# Pairing a minibinder with an exposed strand of a reductase activating protein

An exposed β-strand edge poses an awkward chemical problem: its backbone needs hydrogen-bond partners, while the surrounding side chains have demands of their own. On this target, the anaerobic ribonucleoside-triphosphate reductase activating protein from Gammaproteobacteria, the edge was rich in glycine and serine and lay among a basic loop, an aromatic loop and a partly charged helix.

The structures and binding outcomes described here are all predictions, with no experimental measurement behind them.

Target sequence: MDSGVFFTQEAEDKIIADLNDTRIKRRGLSLSGGDPLHPANVPHILKLVKRVREECPGKDIWVWTGYTLDELDDAQREVTQYIDTLIDGKYEQDKRDLNLEWRGSSNQIIHRFTEL

Starting binder, 77 residues: MNISKENKELGVSIFPENGLLLLIDVPTDDGDYRPLIVKMPKASKKNIKKLRELLKIFGVSKEKIERIIKLVKEVEN

Predicted structure:
């Protein structure tokens, strides 16, 4: 069994359809859980984020990863060219802070690639 | 072979493909939604704990979180 398959075409098609569904306003896509930037996931995530950019205009893309931005290899960094926000860094229990937005611990950094 | 499951009231779709792929409509502060994509290899105690913490970060209510977790466990069985 190929562990590199993040999701099937059926799941990808549903994501795209949901983002484009005018009956429910969806601002964008958040990718988390199972690290999206794990090397086994990167080819599938790259395909998805490219498709969102091509088929879902105006939708932003946020990614949570346990890697830090400085750790990314060339393939992982290619994904960041198609997203708006990366929250990097592993959750660290000893740095837990419930008041943080979008993060579980203070070592995690929000990187915004598109201008506000 | 694997059966996807959807709960429209809860805003959740689950695809049991090489583990579990969750599509969860999380609310934004202005009344819109953001699909959140989560993949986990199985609904282990550790993975469920991580899911609970993640959903808290996205502002999902405790009641809804527990309903989502119940659904995830049902799909794996």
């Amino acid at each position: 069994m190929d562990s590199g398959v993040f999701f099937t075409q059926e799941a990808e098609d549903k994501i795209i359809a949901d983002l484009n569904d005018t009956r429910i306003k969806r601002r964008g896509l958040s990718l988390s859980g199972g690290d999206p930037l794990h090397p086994a996931n990167v080819p599938h995530i790259l395909k998805l984020v490219k498709r969102v950019r091509e088929e879902c205009p105006g939708k932003d893309i946020w990614v949570w990863t346990g890697y830090t931005l400085d750790e990314l290899d060339d393939a992982q960094r290619e994904v960041t060219q198609y997203i708006d926000t990366l929250i990097d860094g592993k959750y660290e229990q000893d740095k837990r802070d419930l008041n943080l937005e979008w993060r579980g611990s203070s070592n995690q950094i929000i990187h915004r690639f598109t201008e506000l | 072979m694997n059966i996807s499951k959807e709960n429209k009231e809860l805003g959740v779709s689950i695809f049991p493909e090489n583990g579990l792929l969750l599509l969860i409509d999380v609310p934004t502060d202005d009344g819109d939604y953001r699909p959140l994509i989560v993949k986990m290899p199985k609904a282990s105690k550790k993975n469920i704990k991580k899911l609970r913490e993640l959903l808290k970060i996205f502002g999902v209510s405790k009641e809804k979180i527990e309903r989502i977790i119940k659904l995830v466990k049902e799909v794996e069985n």

In the starting model, the binder's fourth strand ran along target residues Lys25 to Gly34, backbone against backbone. A script chose the substitutions, and each trial was built on and compared with the running best, initially the starting design.

## 1. Leu21 to Pro and Tyr33 to Asn

Changing binder Leu21 to Pro and Tyr33 to Asn made predicted affinity fall sharply. Leu21, in the third strand, had rested against target Phe6 and Phe7. Tyr33, in the fourth, had touched target Ile24 and paired with the backbone of Lys25 and Arg27.

The variant could not be placed reliably, so its contacts were unknown. Proline lacks an amide hydrogen and may have disrupted the binder's sheet, although this trial could not separate the substitutions.

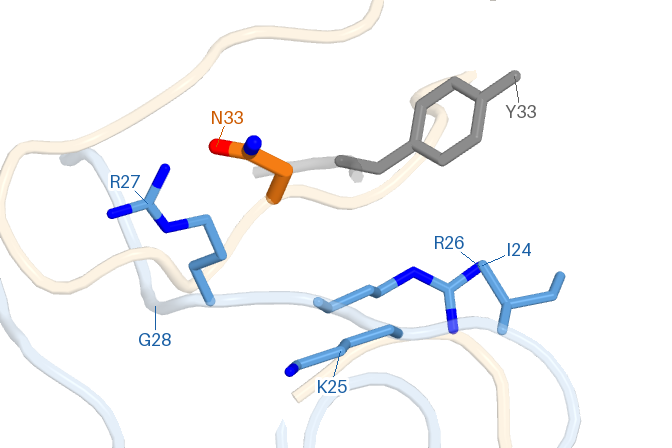
Binder Tyr33 to Asn, overlaid on the earlier design's pose near target Ile24, Lys25 and Arg27, with the old side chain gray, the new one orange and target residues blue. These views use one predicted model apiece and draw its polar contacts as dashes; the description keeps to bonds found in a majority of the models.

## 2. Glu6 to Arg and Val38 to Ser

With Glu6 to Arg and Val38 to Ser, the binder scored below the running best. Glu6, in the first strand, had formed a salt bridge with target Lys14, where arginine now brought like charges together. In the fourth strand, valine had sat against target Gly33, whereas serine only grazed Ser32 and Gly33.

Other contacts also disappeared, including the hydrogen bond from binder Arg34 to target Ser30. Charge repulsion and poorer packing were both plausible causes.

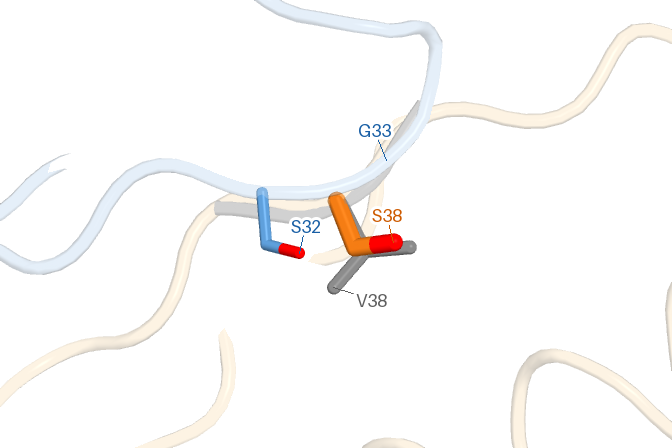
Binder Val38 to Ser beside target Ser32 and Gly33.

## 3. Asn47 to Asp

The substitution Asn47 to Asp left predicted affinity about level. Neither side chain at this position in the binder's first helix held a steady contact with the target, which probably explained why the added charge mattered little. It was not kept.

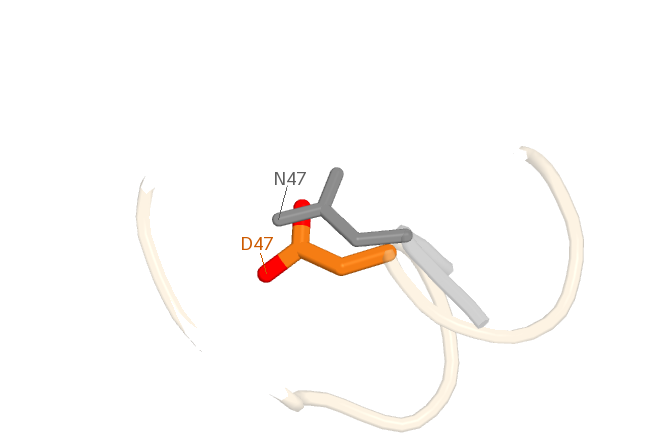
Binder Asn47 to Asp, with no target residue near enough to draw.

## 4. Glu17 to Leu and Val38 to Ser

Combining Glu17 to Leu with Val38 to Ser gave a near tie, and the running best stayed in place. In a binder loop, leucine preserved the contact with target Thr8 while removing a negative charge near target Glu10. Binder Ser38 again barely reached the target, and binder Asp32 gained a salt bridge to target Arg27.

Since Ser38 was tolerated here, Arg6 became the likelier cause of the loss in trial 2, though a benefit from Leu17 could have masked a cost from serine.

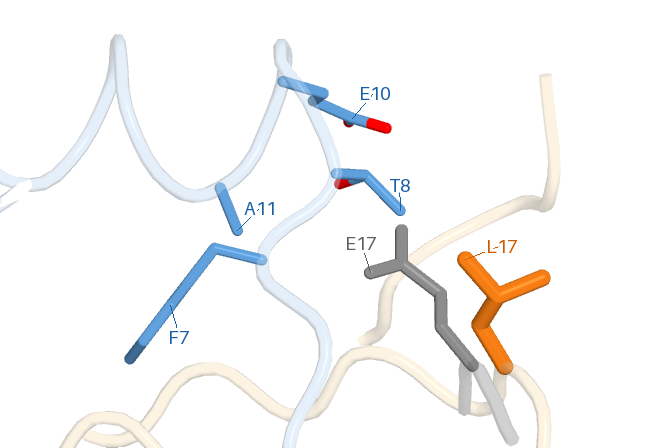
Binder Glu17 to Leu near target Phe7, Thr8, Glu10 and Ala11.

## 5. Asp29 to Trp and Arg34 to Asp

The pair Asp29 to Trp and Arg34 to Asp was strongly disfavored by the calculation. Binder Asp29, in a loop, had only brushed target Arg27. Binder Arg34, in the fourth strand, had been deeply engaged with the target: it lay against Gly28 and Trp62, hydrogen-bonded to Ser30 and the Leu29 backbone, and formed a salt bridge with Asp60.

No trustworthy model of the complex emerged. A short, acidic side chain facing target Asp60 seemed the likelier problem, but a penalty from the bulky tryptophan could not be excluded.

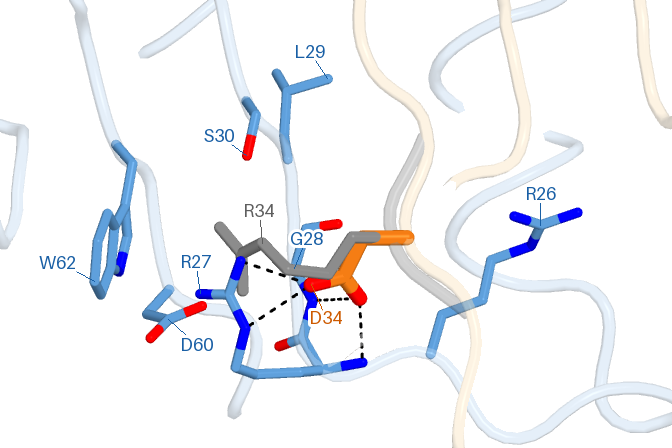
Binder Arg34 to Asp among target Gly28, Leu29, Ser30, Asp60 and Trp62.

## 6. Leu21 to Val and Tyr33 to Asn

After Leu21 to Val and Tyr33 to Asn, predicted affinity fell. Binder Asn33 retained tyrosine's backbone pairing and its contact with target Ile24, but the shorter Val21 scarcely reached target Phe6 and Phe7. Contacts with target Lys14, Ile15 and Arg27 were lost elsewhere.

This suggested a cost from thinner hydrophobic packing, without clearing Asn33. Trial 1 had carried the same asparagine, so its much larger loss pointed to proline being less tolerable than valine at position 21.

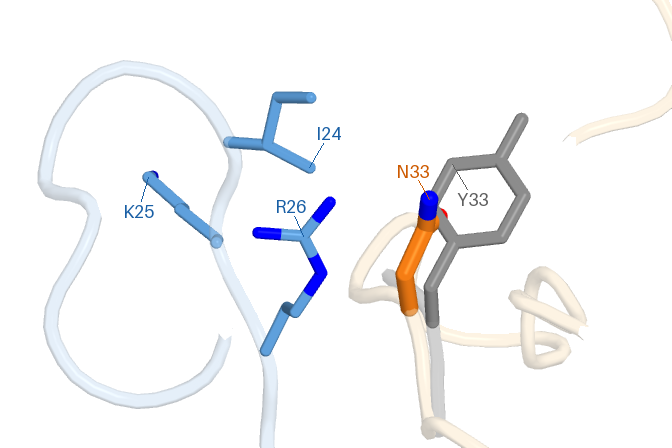
Binder Tyr33 to Asn beside target Ile24, Lys25 and Arg26.

## 7. Asn18 to Thr and Asp25 to Asn

The variant carrying Asn18 to Thr and Asp25 to Asn scored below the running best. Binder loop position 18 shifted its contact from target Met1 to Val5 and Phe6. In the third strand, position 25 traded its salt bridge with target Arg26 for a hydrogen bond, and binder Leu23 lost touch with target Ile15. Weaker charge pairing with the basic loop was a reasonable explanation, although neither substitution was tested alone.

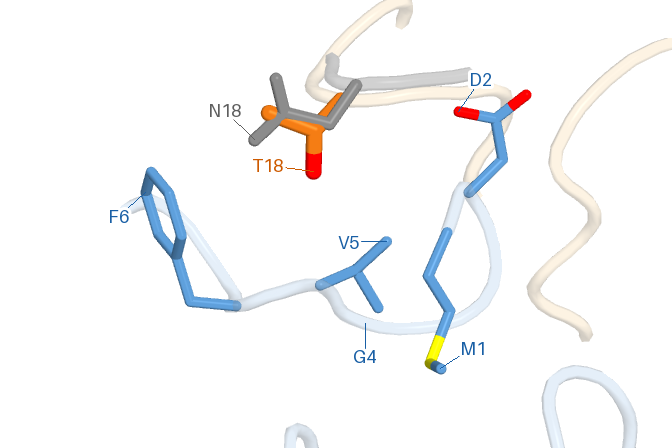
Binder Asn18 to Thr near target Met1, Val5 and Phe6.

## 8. Glu53 to Thr

Changing Glu53 to Thr made no appreciable difference to the calculation and was not carried forward. The glutamate, on the binder's first helix, had formed a salt bridge with target Arg96, whereas threonine found no lasting partner. That bridge apparently contributed little, as often happens when water competes for both charges.

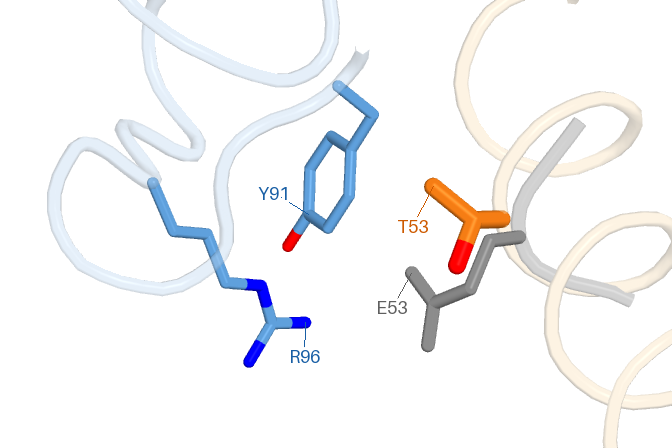
Binder Glu53 to Thr with target Tyr91 and Arg96.

## 9. Asp30 to Glu and Val38 to Phe

With Asp30 to Glu and Val38 to Phe, predicted affinity rose, and both entered the running best. Binder loop position 30 kept its salt bridge to target Arg27. Binder Phe38 covered target Ser32 as well as Gly33, plausibly because such small residues leave room for a ring to lie close to the backbone.

Binder Asp32 and Arg34 also gained contacts with target Arg27, while Arg34 lost its hydrogen bond to target Ser30 and binder Pro35 moved off target Leu19. The gain belonged to the pair, as the longer glutamate might also have helped.

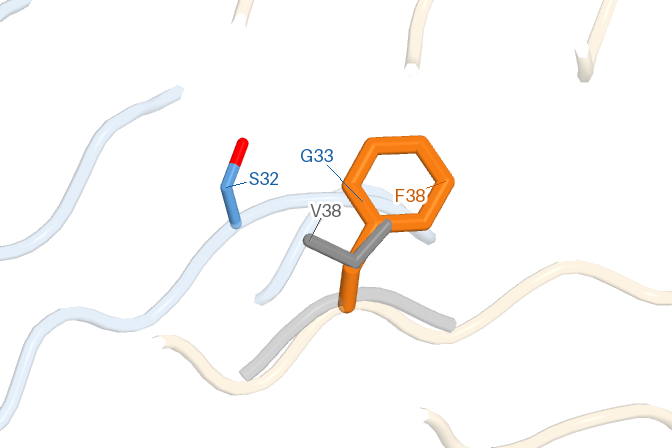
Binder Val38 to Phe beside target Ser32 and Gly33.

## 10. Lys39 to Leu

The single substitution Lys39 to Leu was favored by the calculation and joined the running best. Lysine, in the binder's fourth strand, had touched target Phe6 and hydrogen-bonded to the backbone of Val5. Leucine instead nestled against target Val5, Phe7 and Asn41, kept the backbone pairing with Gly34 and added pairing with Ser32. Binder Pro41 also met target Val5.

This largely nonpolar corner seemed to suit a side chain that could be buried without stripping water from a charge.

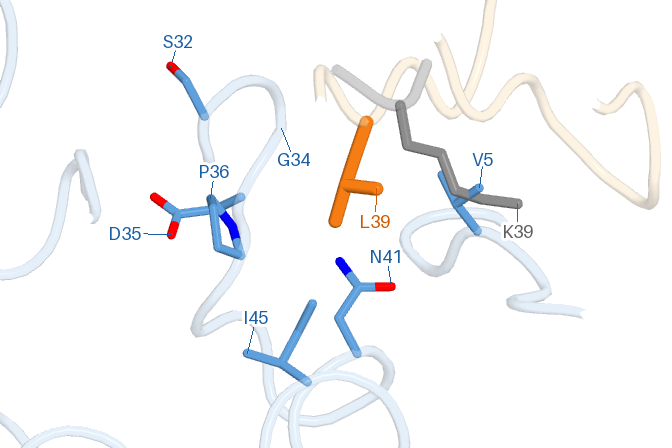
Binder Lys39 to Leu among target Val5, Ser32, Gly34, Pro36 and Asn41.

## 11. Phe15 to Arg and Glu17 to Phe

Introducing Phe15 to Arg and Glu17 to Phe caused predicted affinity to fall. Phe15, in the binder's second strand, had spread across Glu10, Ala11 and Lys14 of the target helix. Arginine retained only Lys14, whose charge it shared. Position 17 still touched target Thr8, but binder Ser4 and Ser13 lost their contacts with the helix.

Replacing a broad ring with a repelling charge was the more evident liability, though its effect was not isolated.

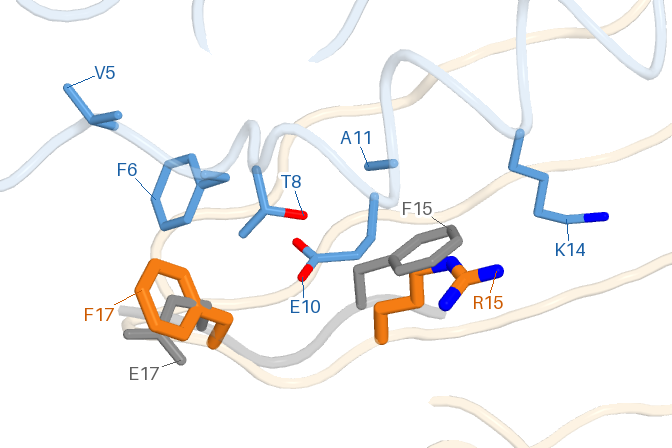
Binder Phe15 to Arg and Glu17 to Phe near target Thr8, Glu10, Ala11 and Lys14.

## 12. Leu36 to Tyr and Leu54 to Phe

Together, Leu36 to Tyr and Leu54 to Phe were disfavored by the calculation. In the binder's fourth strand, tyrosine reached target Ser32 in addition to Ser30. On its first helix, phenylalanine pressed against target Ser32 and Trp64, which leucine had only skimmed.

Some contacts appeared elsewhere, while binder Asp32 and Arg34 lost packing against target Arg27. The contacts did not clearly explain the result, although the rings may have crowded each other around target Ser32.

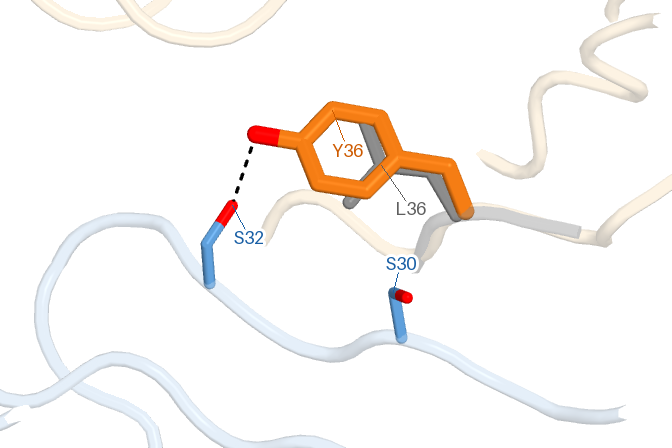
Binder Leu36 to Tyr beside target Ser30 and Ser32.

## 13. Glu17 to Lys and Pro35 to Ile

The design with Glu17 to Lys and Pro35 to Ile scored above the running best and replaced it. Binder position 17 kept its contact with target Thr8. In the fourth strand, proline had touched target Arg26 and paired with the Ser30 backbone. Isoleucine preserved both, reached target Asp18, Leu19 and Leu29, and added backbone pairing with Gly28.

Isoleucine supplies the amide hydrogen that proline lacks, along with a branched side chain suited to strands. That was a persuasive explanation, but Lys17 might also have contributed through its charge near target Glu10.

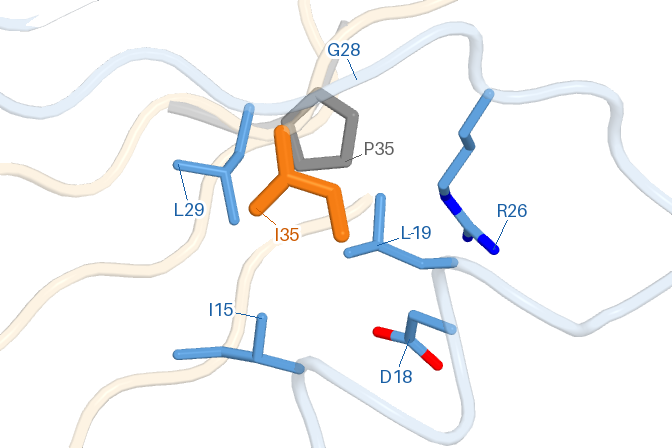
Binder Pro35 to Ile among target Asp18, Leu19, Arg26, Gly28 and Leu29.

## 14. Pro41 to Lys

After Pro41 to Lys, predicted affinity was essentially unchanged, and proline was retained. This binder loop residue had made only glancing contact with target Val5 and Gly34, and lysine made none that persisted. The position appeared peripheral.

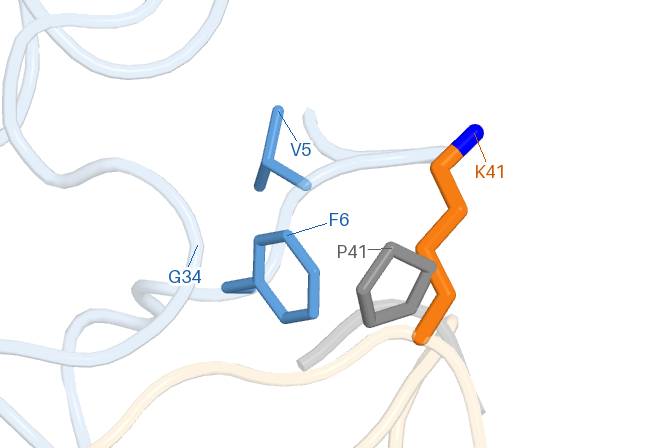
Binder Pro41 to Lys near target Val5, Phe6 and Gly34.

## 15. Phe38 to Ser

On its own, Phe38 to Ser scored below the running best. The binder's ring had covered target Ser32 and Gly33, which serine hardly reached, and nearby contacts with target Val5 and Phe6 were rearranged.

This isolated a preference for phenylalanine over serine and supported a role for the ring in trial 9. Serine may have cost little in trial 4 because the valine it replaced had covered less surface.

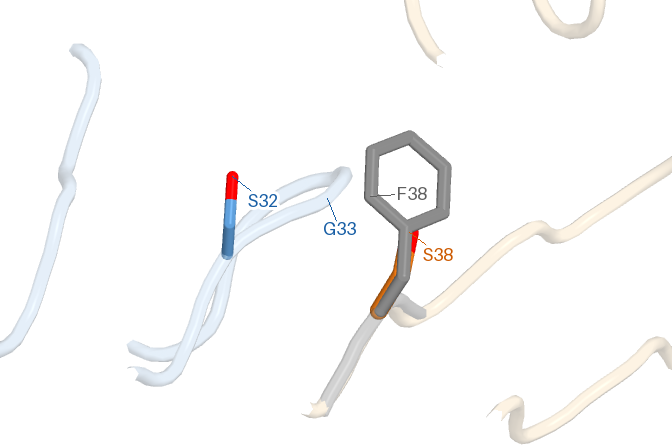
Binder Phe38 to Ser beside target Ser32 and Gly33.

## 16. Glu6 to Gln

The substitution Glu6 to Gln scored about even with the running best and was not adopted. The binder's salt bridge to target Lys14 gave way to a faint contact. The bridge therefore seemed dispensable, and any harm from Arg6 in trial 2 more likely came from introducing a positive charge.

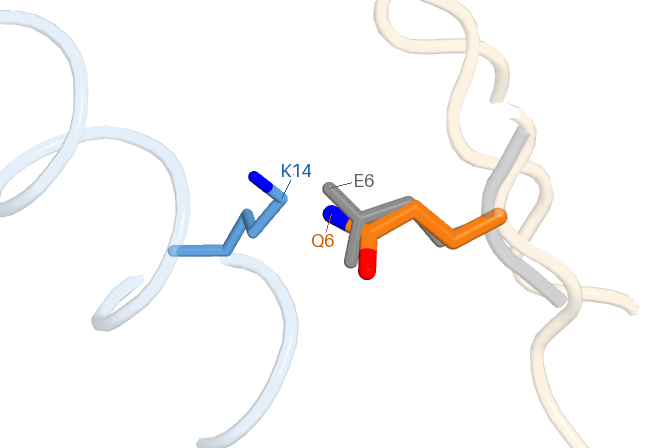
Binder Glu6 to Gln beside target Lys14.

## The overall best design

The best design came from trial 13 and carried Glu17 to Lys, Asp30 to Glu, Pro35 to Ile, Val38 to Phe and Lys39 to Leu. It scored far above the start, with a confidently modelled interface.

Final sequence: MNISKENKELGVSIFPKNGLLLLIDVPTDEGDYRILIFLMPKASKKNIKKLRELLKIFGVSKEKIERIIKLVKEVEN

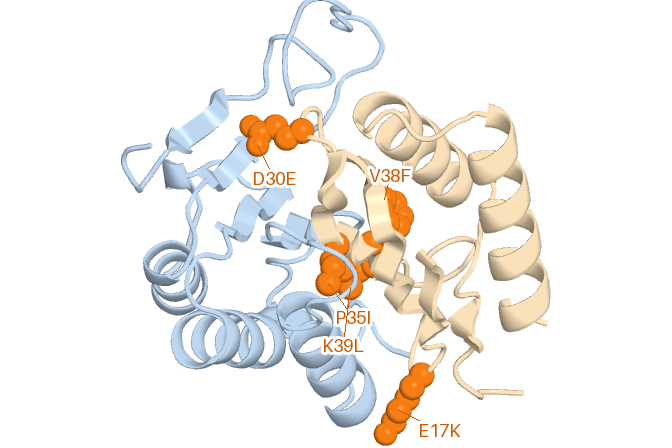
The whole final complex, with the target pale blue, the binder pale orange and side chains that differ from the start as orange spheres.

## What this target wants from a binder

The predictions favored an interface carried by the binder's fourth strand, with backbone pairing along the target's edge and nonpolar side chains beside it. Leucine at binder position 39 and phenylalanine at 38 had the most direct support. Isoleucine at 35 was favored as part of a pair, and the untested Ile37 lay against target Phe7, Ile15, Leu29 and Leu31.

Around that core, the models suggested keeping binder Arg34 opposite target Asp60 and Trp62, and acidic residues at binder positions 25, 30 and 32 facing target Arg26 and Arg27. Binder Phe15 and Leu21 supplied hydrophobic cover for the target's helix and aromatic loop. These preferences rested on contacts and paired substitutions, so they were less certain. Binder positions 41, 47 and 53 tolerated the changes tried, as did position 6 when made neutral.

The predictions disfavored designs with proline or a shorter side chain at binder position 21, an acid at 34, positive charges near target Lys14, serine in place of Phe38, or aromatic rings at both 36 and 54.